# Substitutions in a nanobody against an Actinotignum urinale carboxymuconolactone decarboxylase family protein

Target sequence: MNMSSRKPYLDKISPDTFKALLALSANVTSEAIAAGLTPEETELIKVRASQINACAYCLNVHTADARKIGVSEQKLDLLAAWREATIFSERERAIIAVAETATRTPLTAESHRELDAAQEVLGDEQFAYAQWLAVTINAFNRISILSEYPVRERK

Starting nanobody (VHH, 125 residues): EVQLVESGGGLVEAGGSLRLSCVASGLTFSDYVLAWFRQVPGQEREFVSHIYVPRDSIYYADSVKGRFTISRDNAKNAMYLQMNELKPDDTAVYYCAAFKIPAGSRSFSVFEAFWGQGTQVTVSS

Modelled complex:
Amino acid sequence: MNMSSRKPYLDKISPDTFKALLALSANVTSEAIAAGLTPEETELIKVRASQINACAYCLNVHTADARKIGVSEQKLDLLAAWREATIFSERERAIIAVAETATRTPLTAESHRELDAAQEVLGDEQFAYAQWLAVTINAFNRISILSEYPVRERK
Amino acid sequence: EVQLVESGGGLVEAGGSLRLSCVASGLTFSDYVLAWFRQVPGQEREFVSHIYVPRDSIYYADSVKGRFTISRDNAKNAMYLQMNELKPDDTAVYYCAAFKIPAGSRSFSVFEAFWGQGTQVTVSS
């Protein structure tokens, strides 16, 4: 078809597949929190990955979710410049580095160094779940972008 | 409807203790992250502690580790924050919060969030 047309919504075309992905995302979040990541840290990962992938739908959802659970406006405003910003703790910087590097593949020598540093700060279990969160939000970013989900005014 | 109500704040001398309570109605804690936050006027809200109820996992901000203890009582639908060795820097409005991961969303799981109204803790030197 040569006409520009609406894209199918992947969640509507394949509802059982999407339901399985939602269950995975809930489980990843549950396990990350059980391992010691805070809800705030889980949302920082989702927002940062969504910025890098330029997913408007996911940014709209997760910046609202982040504020709802207590992430400051300043942290959200400066997240895209996190390396220069001094308001992020060492732990937050490790979390954001995981989101950054898991999203920007293939990895570079600098990316590998950043991942090694994050692993040292978080320990293996939290580091692994930060990576799981990053991998999972990347899937949602791609689904939203490819489906061309509309961004609605917040109520 | 969900309500969280804090109590137990007040004025205490440095080195003293307070116990905050948060009683919930309209929810059961089984799937929740139960959290305490604090806020000094003009500053950003600060994480203090949480319990992730499904795993009974407890975490504290570094600034309160060893001095504060979070706990819960399912029968009373309540959570508590025992604050010992209080310092003037602990002066803040303390908020309880409950966060849940709802099923059935078009996006990565988001939190459903409920906040209490806050209770003032003032630590005099």

The site was mostly helical. The nanobody's CDR2 lay against target residues S30 to G36, while CDR3 reached across hydrophobic I33, P39 and I69, charged E43, K46, D65 and K68, and on toward F140. Numbering runs sequentially along each chain, without an antibody scheme.

All structures and outcomes here were computed, and none was measured. Each variant was built on and compared with the working design, the best one up to that point.

## G104E

G104E came out equivalent to the starting design in predicted binding. This CDR3 glycine had grazed target L22, and the glutamate only brushed target K19, with no steady salt bridge. Binder F108 gained contact with target Y57 and C58, while binder R106 lost its salt bridge to target D11. The glycine stayed.

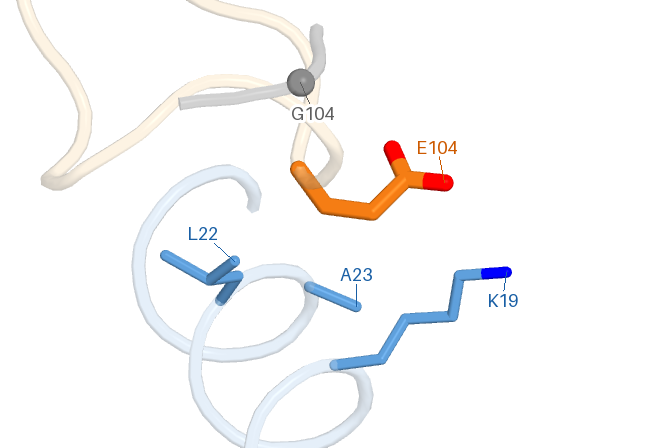
G104E near target K19, L22 and A23, with the old side chain gray, the new one orange and target residues blue. These views use one predicted model apiece and draw its polar contacts as dashes; only those that persist from model to model count as bonds in the text.

## G104M and F111R

Together, G104M and F111R probably impaired binding, according to the prediction. The methionine settled against target K19, L22 and A23. In CDR3, F111 had sat among target T29, I33, P39, E43, D65 and I69, with backbone hydrogen bonds to D65 and K68, but arginine held no steady contact. Vacating that partly hydrophobic pocket was the likelier cause, though the pair was not separated. Both were dropped.

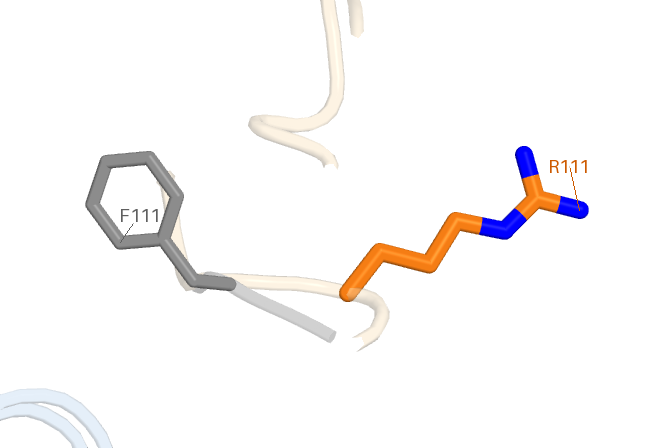
F111R, with no target residue close enough to draw.

## F111W

Against the target, F111W made for a better predicted binder. Tryptophan retained the phenylalanine's pocket contacts and backbone hydrogen bonds, and added a hydrogen bond to target E43. A larger ring with an NH donor plausibly suited a pocket with both greasy and polar walls. Although binder R106 lost contact with target Y9, Y57 and Y149, this variant became the working design.

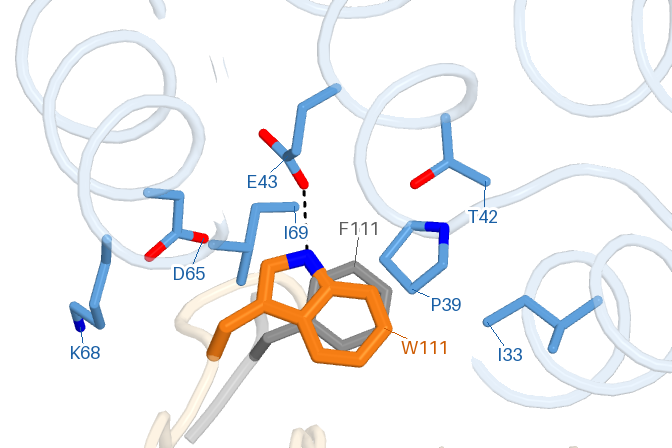
F111W among target I33, P39, T42, E43, D65, K68 and I69.

## S107A

With S107A applied, computed binding stayed flat. In this pose the CDR3 serine only skimmed target V61, and alanine skimmed L22 and V61. The hydroxyl apparently had little to lose, and the working design was unchanged.

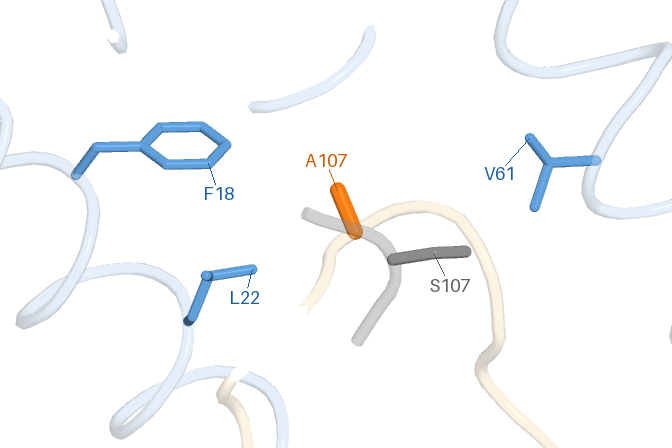
S107A near target F18, L22 and V61.

## R106P

The predicted affinity with R106P roughly equaled that of the working design. By now this CDR3 arginine made only glancing contact with target D11, and proline did much the same with F18 and L22. Binder I101 picked up target S30 and I33. The charge seemed dispensable, but proline offered no advantage and was not kept.

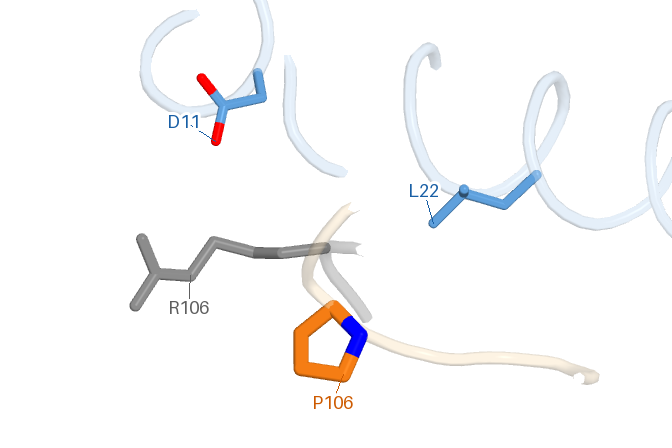
R106P near target D11 and L22.

## S105T

S105T and the working design were equivalent in the model. Both side chains merely brushed target L22, so the extra methyl in CDR3 seemingly found nothing to fill. Binder Y59 gained contact with target T38 and a hydrogen bond to R91, without evident benefit. Serine remained.

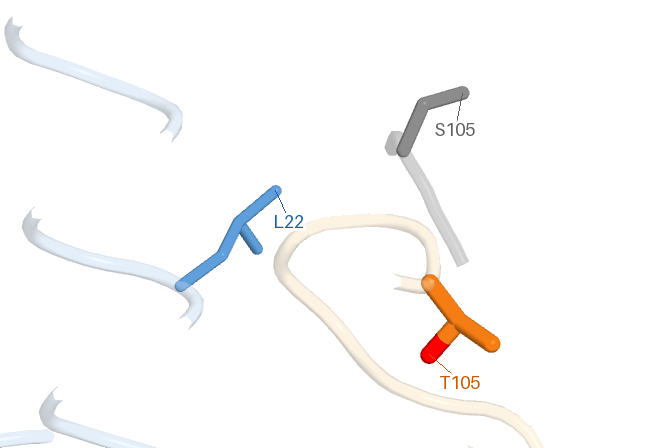
S105T beside target L22.

## S57V and W111M

The combination of S57V and W111M was predicted to impair binding. In CDR2, valine still touched target A34 but could not reproduce the serine's hydrogen bond to its backbone. Methionine at 111 lost target T29, I33 and P39, along with the hydrogen bonds to E43 and D65. Either the missing hydroxyl or the underfilled pocket could have been responsible, and neither substitution was kept.

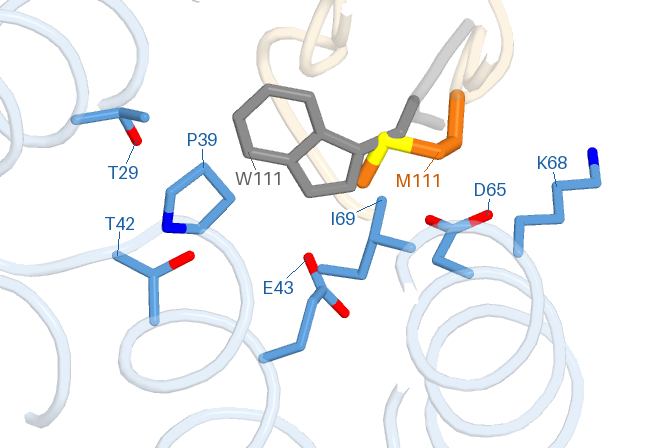
W111M among target T29, P39, T42, E43, D65, K68 and I69.

## F108E

F108E made for an essentially unchanged binder in the prediction. The CDR3 phenylalanine had rested against target L22 and F140, whereas glutamate loosely approached Y57, V61, H62 and F140. Tolerance of so drastic a swap suggested that the ring contributed little overall. The working design retained F108.

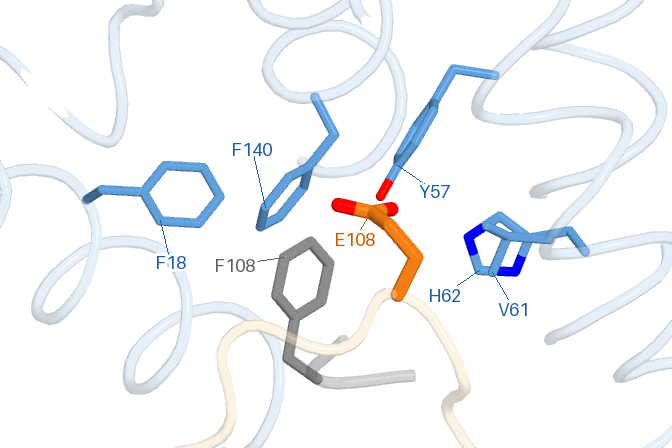
F108E near target F18, Y57, V61, H62 and F140.

## S109P

When S109P was applied, predicted binding went up. The CDR3 serine had made only faint contacts with target E43, K46, H62 and D65, and proline instead nestled against L22. Binder Y59 gained a hydrogen bond to the target's A34 backbone, and binder I101 reached target S30. Proline restricts the backbone and may have steadied the loop while adding a nonpolar surface. It joined W111 in the working design.

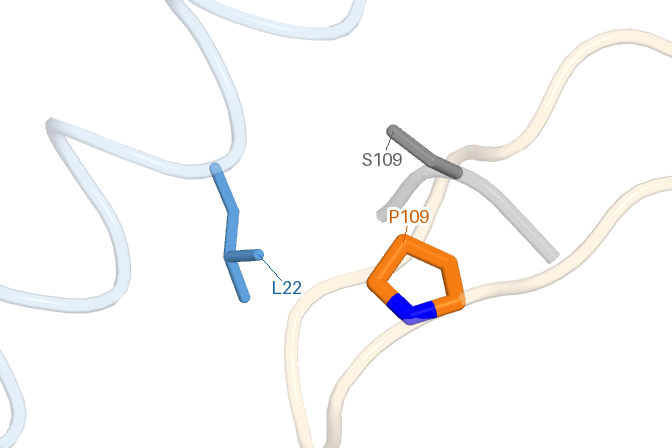
S109P beside target L22.

## S107A with P109 in place

The computed affinity with S107A about matched that of the new working design. Serine had grazed target L22, and alanine had no lasting contact. The hydroxyl again looked unimportant, and the substitution was set aside.

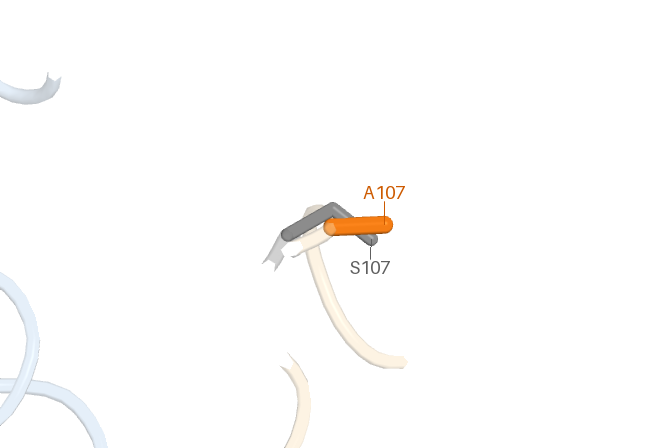
S107A, with no target residue near enough to show.

## F99E

F99E was far weaker than the working design in predicted binding. At the base of CDR3, phenylalanine had lain against target P39 and I69, and glutamate kept no steady contact. A carboxylate is costly to bury and was probably a poor match for this hydrophobic patch. Binder Y59 also lost its hydrogen bonds to the target's A34 and A35 backbone, hinting at a wider disturbance. F99 stayed.

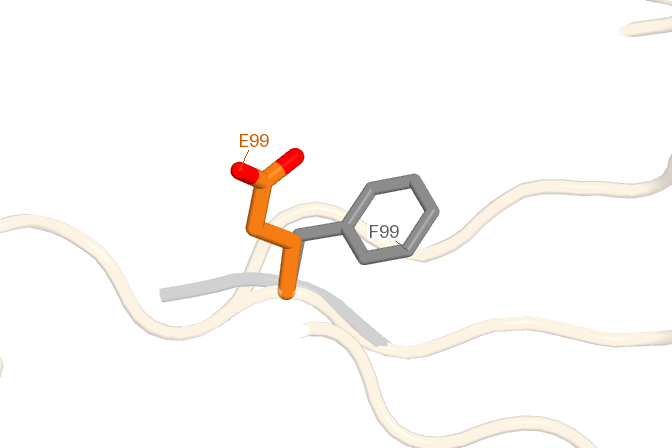
F99E, with no target residue within drawing range.

## Y59F

Y59F probably made no difference to binding, by the model's estimate. The CDR2 tyrosine had hydrogen-bonded to the backbone of target A34, A35 and G36. Phenylalanine gave up those bonds but lay against the same stretch, suggesting that ring contact was enough. Tyrosine was retained.

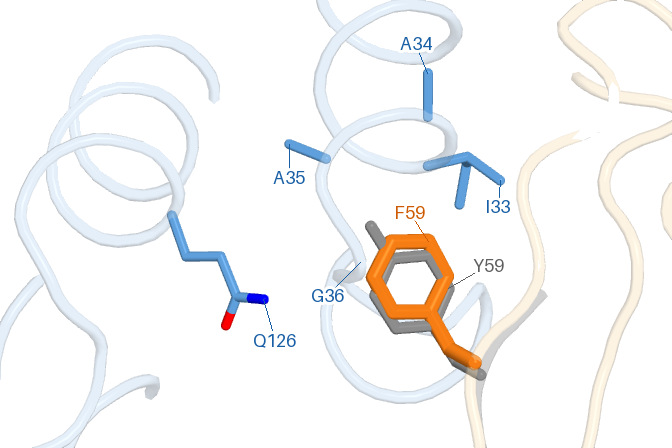
Y59F near target I33, A34, A35, G36 and Q126.

## S107R

Against the target, S107R left predicted binding about where it was. Where serine had just brushed target L22, arginine reached Y9, Y57 and Y149 and formed a salt bridge with D11. It also came close to positively charged target K12, and binder E44 and F108 lost contact with target S72 and F18, respectively. These costs may have offset the gains, and arginine was not adopted.

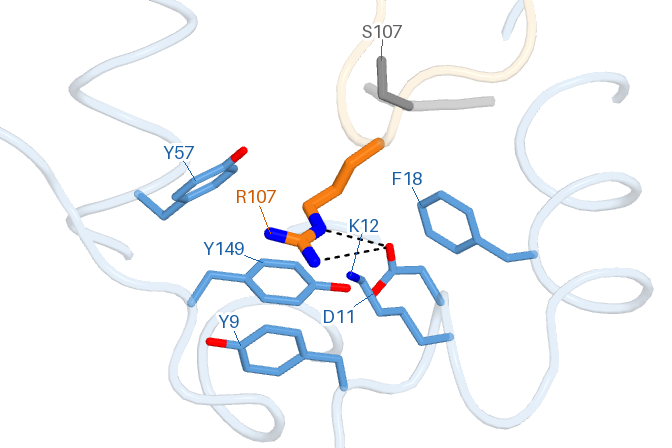
S107R among target Y9, D11, K12, F18, Y57 and Y149.

## Y59W

With Y59W, modelled binding held level. Tryptophan covered target A35 and G36 as tyrosine had, but kept only the hydrogen bond to the A34 backbone. This surface seemed to accept different aromatic rings without rewarding extra size, so the working design stood.

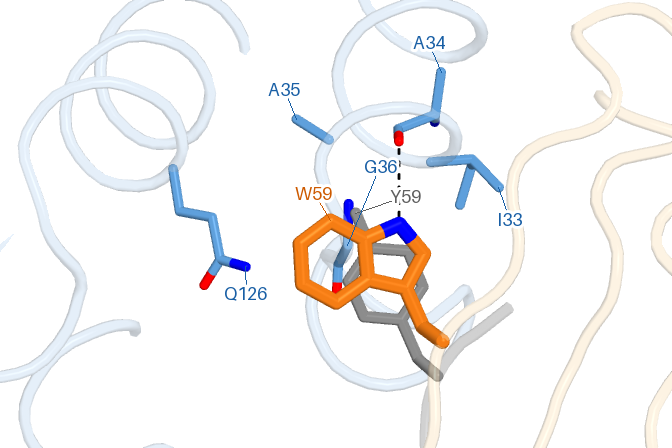
Y59W near target I33, A34, A35, G36 and Q126.

## V110S

The affinity expected from V110S was on a par with that of the working design. The CDR3 valine had leaned on target D65, while serine only skirted D65 and K68. Binder I101 gained target I33. Beside these charged residues, the valine's hydrophobic bulk apparently mattered little. Serine was not carried forward.

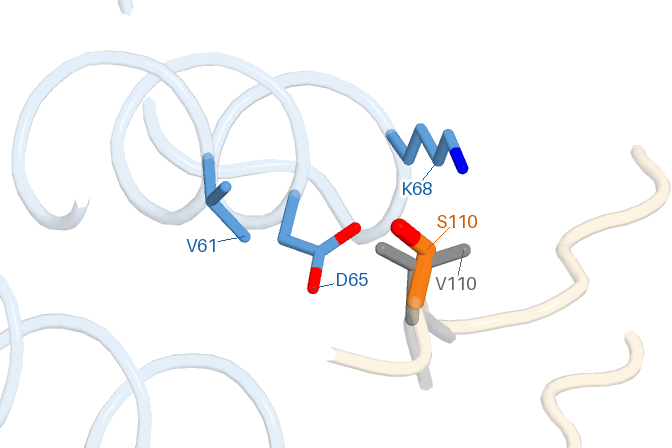
V110S near target V61, D65 and K68.

## P102L and F108G

P102L with F108G was predicted to bind more strongly than the working design. Both lay in CDR3. P102 had grazed target A26 and D65, and leucine made no steady contact. F108 had been against target F18, Y57, F140 and Y149, whereas glycine only brushed L22 and F140. Binder P109 lost target L22, but binder R106 regained Y9 and its salt bridge to D11.

These contacts did not readily explain the gain. The loop may have settled differently, and neither substitution could be credited alone. Both were kept.

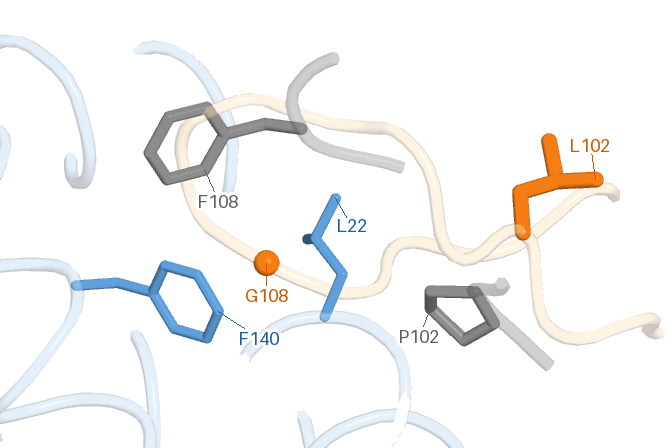
F108G, from the variant also carrying P102L, near target L22 and F140.

## The resulting nanobody

The best design overall carried P102L, F108G, S109P and F111W. Its predicted binding was far better than that of the start, and its interface was modelled with confidence.

Final sequence: EVQLVESGGGLVEAGGSLRLSCVASGLTFSDYVLAWFRQVPGQEREFVSHIYVPRDSIYYADSVKGRFTISRDNAKNAMYLQMNELKPDDTAVYYCAAFKILAGSRSGPVWEAFWGQGTQVTVSS

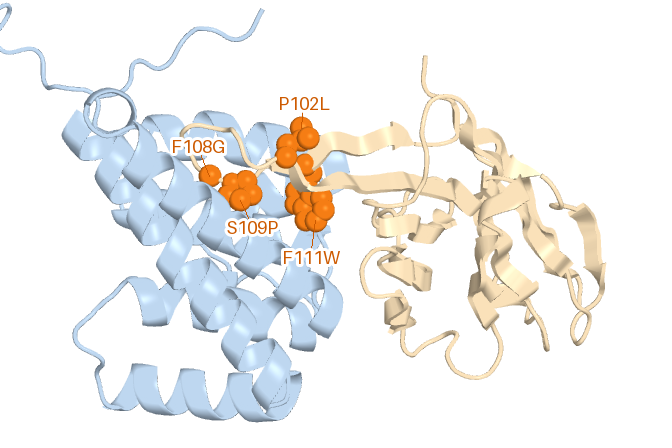
The whole final complex, with the target pale blue, the binder pale orange and side chains that differ from the start as orange spheres.

## What this target wants from a binder

The predictions favored aromatic side chains at binder positions 99 and 111, both against target P39 and I69. Phenylalanine suited 99. Tryptophan did best at 111, where it also reached target T29 and I33 and offered a hydrogen bond, to E43 at first and T42 in the final model. Proline was favored at 109, finally lying against target S25 and A26 with a backbone hydrogen bond to K46. L102 and G108 were supported only as a pair.

Around this core, binder Y52, S57 and Y59 held the target's S30 to G36 stretch, and framework W115 met target K68 to G70. Any of the aromatics tried served at 59, while Y52 and W115 went untested.

The predictions argued most clearly against glutamate at 99 and, less directly, against giving up the ring at 111 or the hydroxyl at 57. Single substitutions at 104 to 107 and at 110 made little computed difference, even when one added a salt bridge to target D11.